The starting design is a 116-residue nanobody (VHH) for which modelling finds no settled position on its target, the UPF0235 protein APZ41_010240 from Acetobacteraceae. Nothing was assayed: all structures and effects on binding are computed.

Target sequence: MSGGRTLFPLAWRVVPEGLELRVRAQPKARRPGITGVVEGADGPRLRVAVSPAPEDGRATRAVVEALAEALRVPPSAITLLAGAASREKTFRIQGEAEGLAAVLEQWA

Starting design: QLQLVESGGGLVQAGGSLRLSCTASGSVNSMGWFRQGPGKEREFVAVIFWFSGNTYYVDSVKGRFTISRDNAKNTLYLQMNSLKSEDTAVYYCAARRLSDLTQQYWGKGTRVTVSS

Here is the predicted structure of the unmutated complex.
Amino acid sequence: MSGGRTLFPLAWRVVPEGLELRVRAQPKARRPGITGVVEGADGPRLRVAVSPAPEDGRATRAVVEALAEALRVPPSAITLLAGAASREKTFRIQGEAEGLAAVLEQWA
Amino acid sequence: QLQLVESGGGLVQAGGSLRLSCTASGSVNSMGWFRQGPGKEREFVAVIFWFSGNTYYVDSVKGRFTISRDNAKNTLYLQMNSLKSEDTAVYYCAARRLSDLTQQYWGKGTRVTVSS
Repeated sequence: MSGGRTLFPLAWRVVPEGLELRVRAQPKARRPGITGVVEGADGPRLRVAVSPAPEDGRATRAVVEALAEALRVPPSAITLLAGAASREKTFRIQGEAEGLAAVLEQWA
Repeated sequence: QLQLVESGGGLVQAGGSLRLSCTASGSVNSMGWFRQGPGKEREFVAVIFWFSGNTYYVDSVKGRFTISRDNAKNTLYLQMNSLKSEDTAVYYCAARRLSDLTQQYWGKGTRVTVSS
């Protein structure tokens, strides 16, 4: 039986090589950056404002750049797992999980 | 070794109020509540992130429950108003330590029964 996961509903979870991070992209923003956590129907997501319109992967790349800056990791450490054509995206972030989580906790 | 001790559970009529408390034995990053009703899986209720003060609630309790903290007593509270029979559950305090953000600690639980 798969164990029920009874963790606080966070936008991220620890995985073997770092974190999985759930994002809600907000395109066409005047000021790009992480703006907090929002509640979705399937749980919380880190809201990331980006300037580009959502076309041809530009929003995804802008989200990756905003996350890389905030987490102090190279963009290459951030892999899109789901949501290429959606504002609701999931990323894997390679790195030391506790350090990454400590940074993300400031928006929790 | 982080210890969490809950109190405040009991029997209350629908429409009534209860206040749950949970005291932690050491520093925490976040604390909150889960509950497990009869025949149901344990579910998230509310969390407060200790230093930011940010709070999150499951939709079914928004507007009725308020989570708060008292830093001096290292104590978490859940004010439960307008209680409904579906709020009947064992309520568990949970926390993450400041020194280890990857592990979640649990209290033993306190029972809340809401009678019609």

Numbering runs sequentially along each chain and follows no antibody scheme. Residues belong to the binder unless assigned to the target. Each round is compared with the working design, the best variant so far.

## Round 1

This round changes asparagine 29 to phenylalanine and glutamine 104 to methionine. The prediction is reduced binding. Neither design docks reliably, so contacts cannot explain the difference, and both substitutions are dropped.

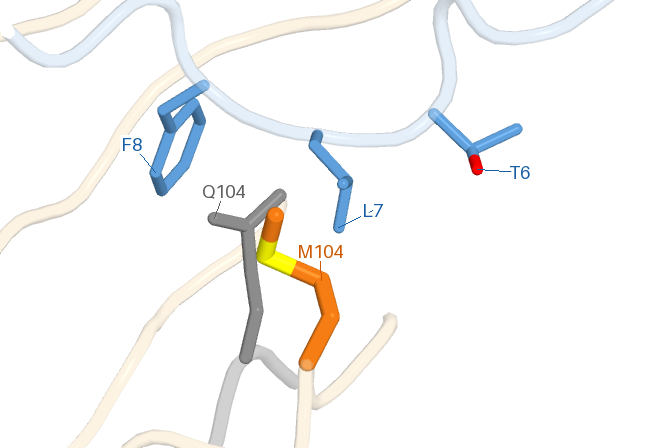
Glutamine 104 to methionine near target Thr6, Leu7 and Phe8, with the old side chain gray, the new orange and target residues blue. The close-ups each come from a single predicted structure, whose polar contacts are dashed; the discussion ignores those that don't recur across predictions.

## Round 2

The computed verdict on phenylalanine 49 to tyrosine, asparagine 54 to serine and arginine 96 to glutamine is reduced binding. There is still no dependable interface to interpret, and the starting design stays.

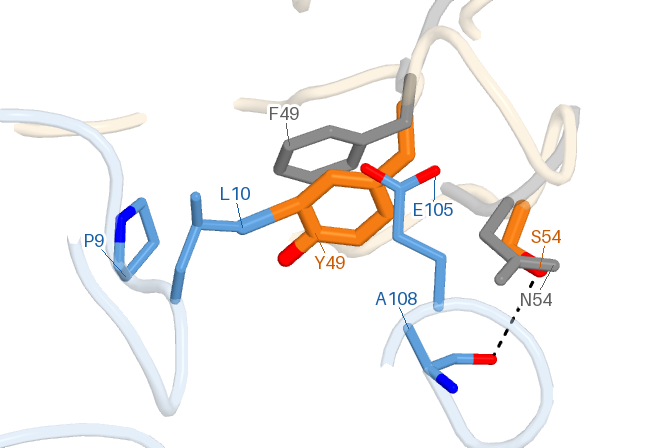
Phenylalanine 49 to tyrosine and asparagine 54 to serine, superposed near target Pro9, Leu10, Glu105 and Ala108.

## Round 3

The modelled effect of asparagine 29 to phenylalanine and phenylalanine 51 to asparagine is greatly improved target engagement. The binder now takes a defined position, with Phe29 against target Trp12, on a strand, and target Ala101 and Glu105, on a helix. Asn51 only grazes that glutamate.

The new ring plausibly anchors the binder by covering nonpolar surface. However, Phe29 also appeared in round 1 without a gain, and neither substitution is tested alone. Both enter the working design.

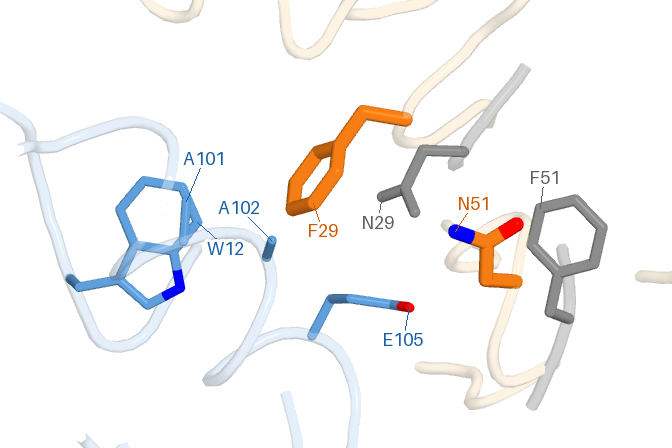
Asparagine 29 to phenylalanine and phenylalanine 51 to asparagine, with target Trp12, Ala101, Ala102 and Glu105.

## Round 4

There is reason to expect that leucine 98 to valine makes binding much weaker. Leu98 rests on the target helix at Glu98 and Ala102, whereas the variant has no reliable placement. Valine is shorter and branches nearer the backbone, so it may fail to reach the helix. Leu98 stays.

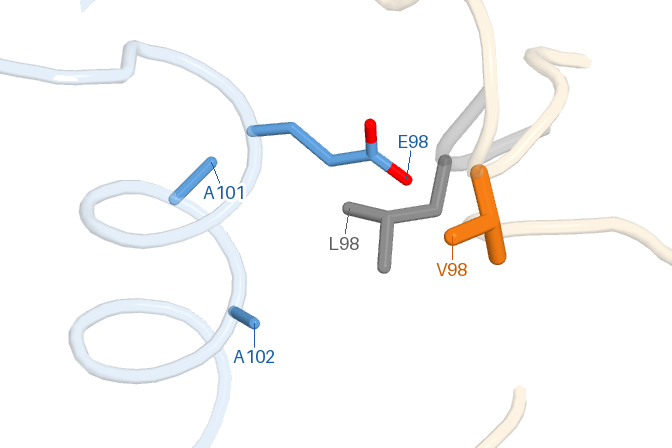
Leucine 98 to valine, with target Glu98, Ala101 and Ala102.

## Round 5

As a result of serine 52 to asparagine, predicted affinity falls. Ser52 hydrogen-bonds with the side chain and backbone of target Glu105, and lies against that residue and target Gln106. Asn52 keeps only the bond to the target backbone, suggesting that an amide fits less well than a compact hydroxyl. Gains elsewhere, including a salt bridge from Glu41 to target Arg5, do not compensate. Ser52 is retained.

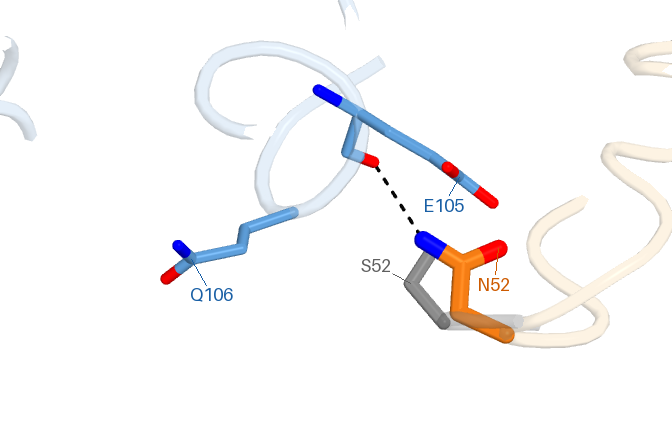
Serine 52 to asparagine, with target Glu105 and Gln106.

## Round 6

Consider tyrosine 56 to tryptophan. Relative to the working design, modelled affinity is lowered. Both rings contact target Pro9, Val37 and Pro44, but tyrosine hydrogen-bonds to target Glu39, which tryptophan merely touches. The extra bulk apparently does not repay the lost polar contact, and Tyr56 stays.

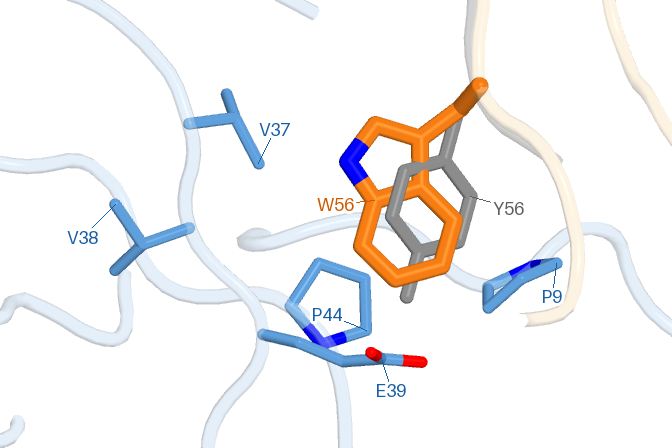
Tyrosine 56 to tryptophan, with target Pro9, Val37, Glu39 and Pro44.

## Round 7

This round examines methionine 31 to valine, alanine 94 to tryptophan and leucine 98 to methionine. The prediction is reduced binding. The binder sits differently: Ala94 lay against target Phe8, but Trp94 meets target Glu105, and neither Val31 nor Met98 holds a lasting contact. Tryptophan may be too large for the original arrangement, although its effect is not isolated. None is kept.

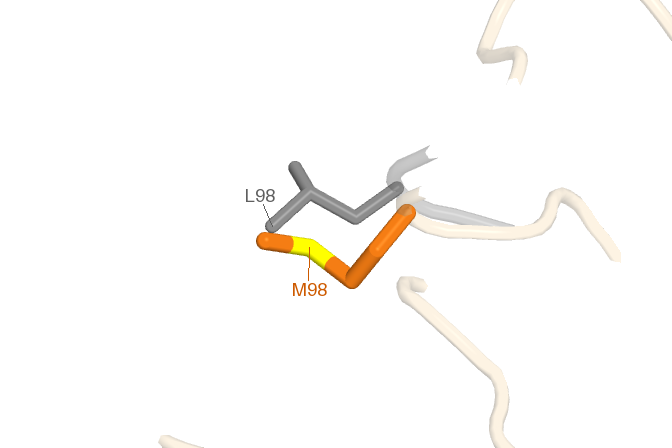
Leucine 98 to methionine, superposed, with no target residue near enough to draw.

## Round 8

The computed verdict on serine 30 to tryptophan, leucine 101 to isoleucine and threonine 102 to phenylalanine is sharply reduced binding. Leu101 had nestled against target Trp12, Val14 and Glu98, while Ser30 and Thr102 only brushed the surface. The variant cannot be placed with confidence. Crowding by the new rings or altered branching at position 101 could be responsible, and all are discarded.

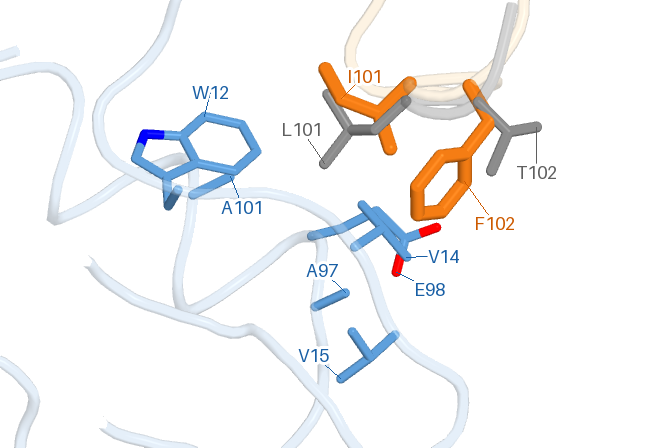
Leucine 101 to isoleucine and threonine 102 to phenylalanine, superposed near target Trp12, Val14 and Glu98.

## Round 9

The modelled effect of phenylalanine 49 to serine, threonine 102 to glycine and glutamine 103 to proline is greatly reduced engagement. No convincing complex remains. Serine is probably too small to replace the Phe49 ring against target Leu10, Glu105 and Ala108, while glycine and proline may disturb the binder loop carrying Leu101. The working design is unchanged.

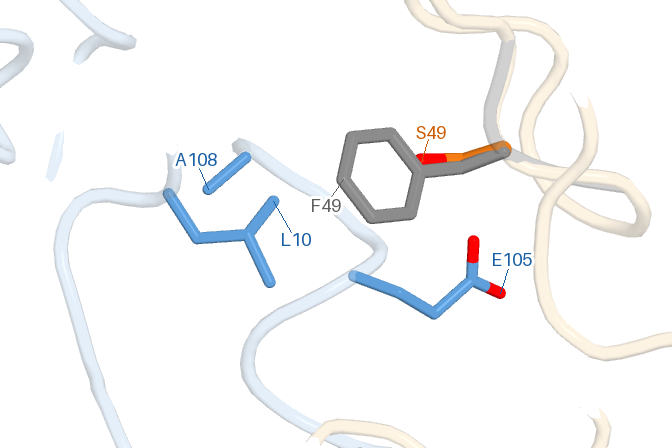
Phenylalanine 49 to serine, superposed near target Leu10, Glu105 and Ala108.

## Round 10

There is reason to expect that leucine 98 to tryptophan with leucine 101 to tyrosine makes binding much weaker. Together the leucines cover target Trp12, Val14, Glu98 and Ala102, and with aromatics in their place the docking becomes uncertain. One or both sites may lack room for a ring. Both leucines stay.

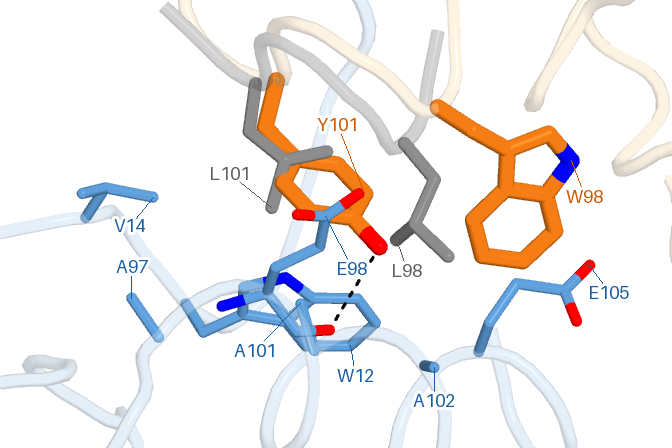
Leucine 98 to tryptophan and leucine 101 to tyrosine, with target Trp12, Val14, Glu98 and Ala102.

## Round 11

As a result of arginine 96 to leucine, predicted affinity is gained. Either side chain lies against target Phe8, but leucine presumably does so without the cost of partly burying a charge. A salt bridge also appears between Glu41 and target Arg5. Leu96 joins the working design.

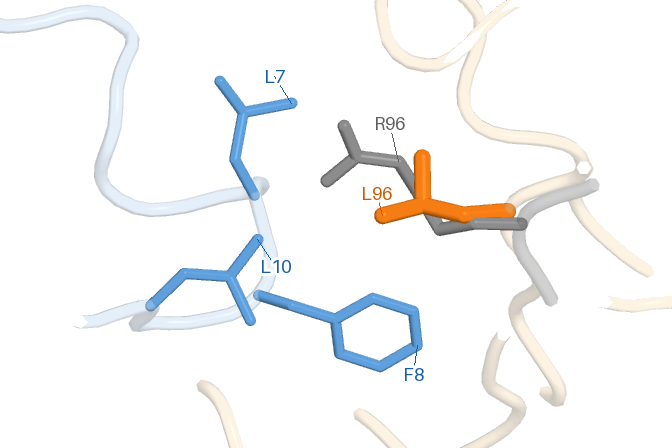
Arginine 96 to leucine, with target Leu7, Phe8 and Leu10.

## Round 12

Consider serine 52 to glycine with leucine 98 to isoleucine. Modelled affinity is greatly lowered. Gly52 gives up the serine's hydrogen bonds to target Glu105, and Asn54 loses its bond to the backbone of target Gln106. Contact at position 98 shifts from target Glu98 to target Ala102. The loss of polar contacts is a likely cause, though isoleucine may contribute. Neither is kept.

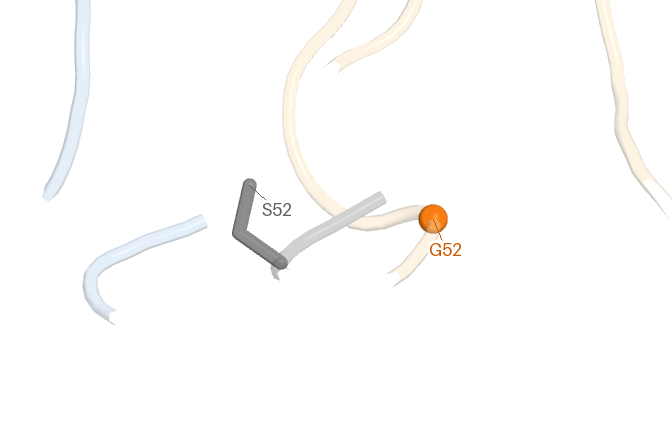
Serine 52 to glycine, superposed, with no target residue near enough to draw.

## Round 13

This round tests serine 52 to alanine and glutamine 104 to glycine. The prediction is greatly reduced binding. Ala52 still bonds to target Glu105 through its own backbone but lacks the hydroxyl's bonds. Gln104 had hydrogen-bonded to the target backbone at Thr6 and Phe8, whereas glycine only skims target Leu7. The grip on both helix and loop seems to loosen, and both substitutions are dropped.

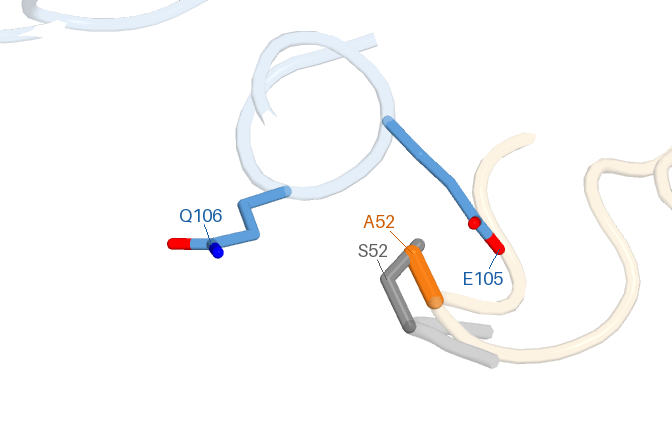
Serine 52 to alanine, with target Glu105 and Gln106.

## Round 14

The computed verdict on glycine 32 to lysine and tyrosine 56 to serine is much weaker binding. The variant finds no settled position. Serine removes the ring that met target Pro9, Glu39 and Pro44, while lysine introduces a long, charged chain where glycine bordered target Phe8. Either could explain the result, and neither is retained.

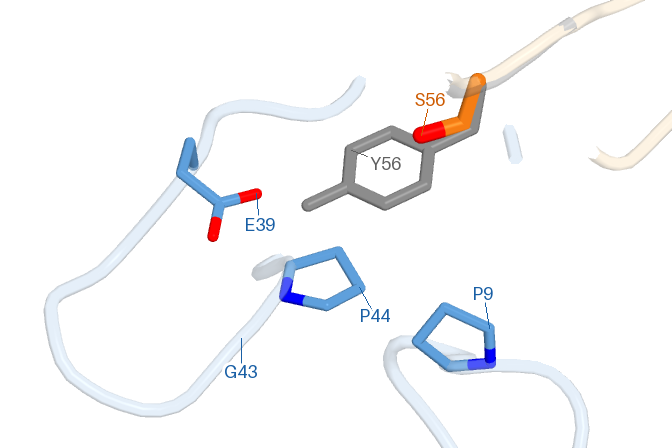
Tyrosine 56 to serine, superposed near target Pro9, Glu39, Gly43 and Pro44.

## Round 15

The modelled effect of valine 28 to threonine, serine 30 to leucine and phenylalanine 49 to tyrosine is improved engagement. Leu30 presses against target Phe8 and Leu10, where serine scarcely reached. Tyr49 gives up target Leu10 but hydrogen-bonds to target Trp12, and position 28 remains without steady contact.

Added nonpolar coverage and the new bond plausibly outweigh the losses, which include the Glu41 salt bridge and the Ser52 bond to the side chain of target Glu105. The contributions cannot be separated, and all three substitutions are carried forward.

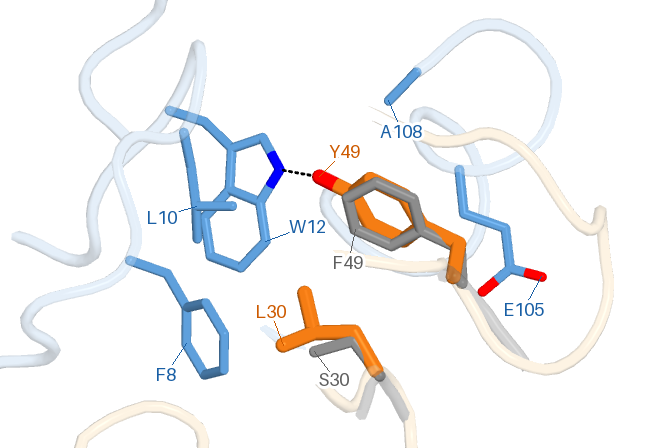
Phenylalanine 49 to tyrosine and serine 30 to leucine, with target Phe8, Leu10, Trp12, Glu105 and Ala108.

## Round 16

There is reason to expect that asparagine 51 to threonine with tyrosine 56 to isoleucine makes binding weaker. Position 51 stays marginal, but Ile56 hardly reaches target Pro9 and loses target Pro44. Aromatic rings pack well against prolines, making position 56 the likelier cause. Neither substitution is kept.

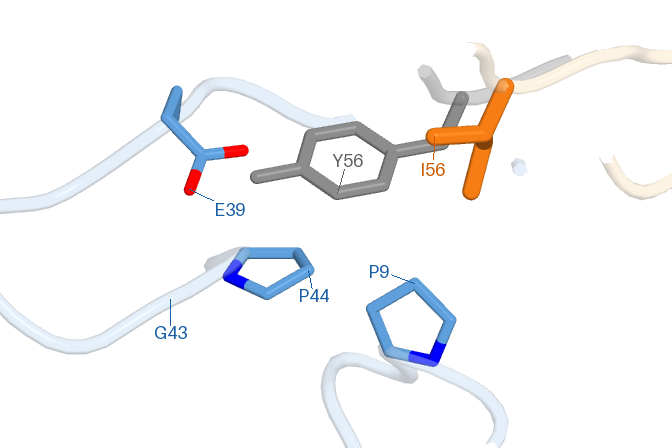
Tyrosine 56 to isoleucine, with target Pro9, Glu39, Gly43 and Pro44.

## The resulting design

The best design overall comes from round 15 and carries Thr28, Phe29, Leu30, Tyr49, Asn51 and Leu96. Its interface is confidently modelled, and it is predicted to bind far better than the start.

Final design: QLQLVESGGGLVQAGGSLRLSCTASGSTFLMGWFRQGPGKEREFVAVIYWNSGNTYYVDSVKGRFTISRDNAKNTLYLQMNSLKSEDTAVYYCAALRLSDLTQQYWGKGTRVTVSS

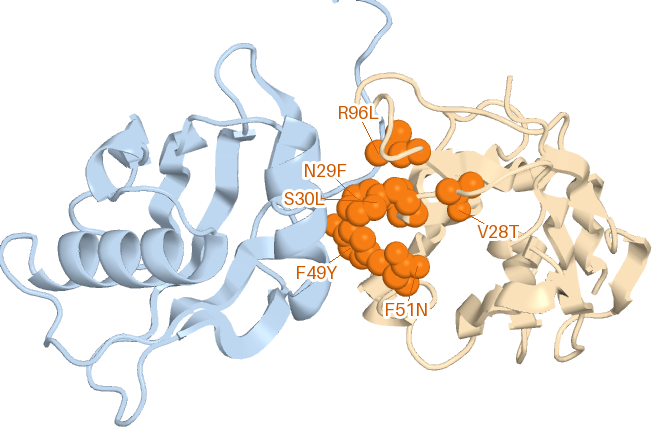
The whole final complex, with the target pale blue, the binder pale orange and side chains that differ from the start as orange spheres.

The predictions favor a nonpolar surround for the target loop at Phe8, supplied by Leu30, Phe34, Phe44, Val47, Ala94 and Leu96, with Gln104 hydrogen-bonding alongside. Across the target's strand and helix, they favor aromatics at binder positions 29 and 49 and leucines at 98 and 101. Position 52 does best with a small hydroxyl that reaches the backbone of target Glu105, and position 56 with tyrosine against target Pro9 and Pro44.

Single substitutions argue against arginine at 96, valine at 98, asparagine at 52 and tryptophan at 56. Less certainly, combined substitutions argue against bulk at 32 and 94, rings at 98 and 101, loss of the rings at 49 and 56, and removal of the polar side chains at 52 and 104.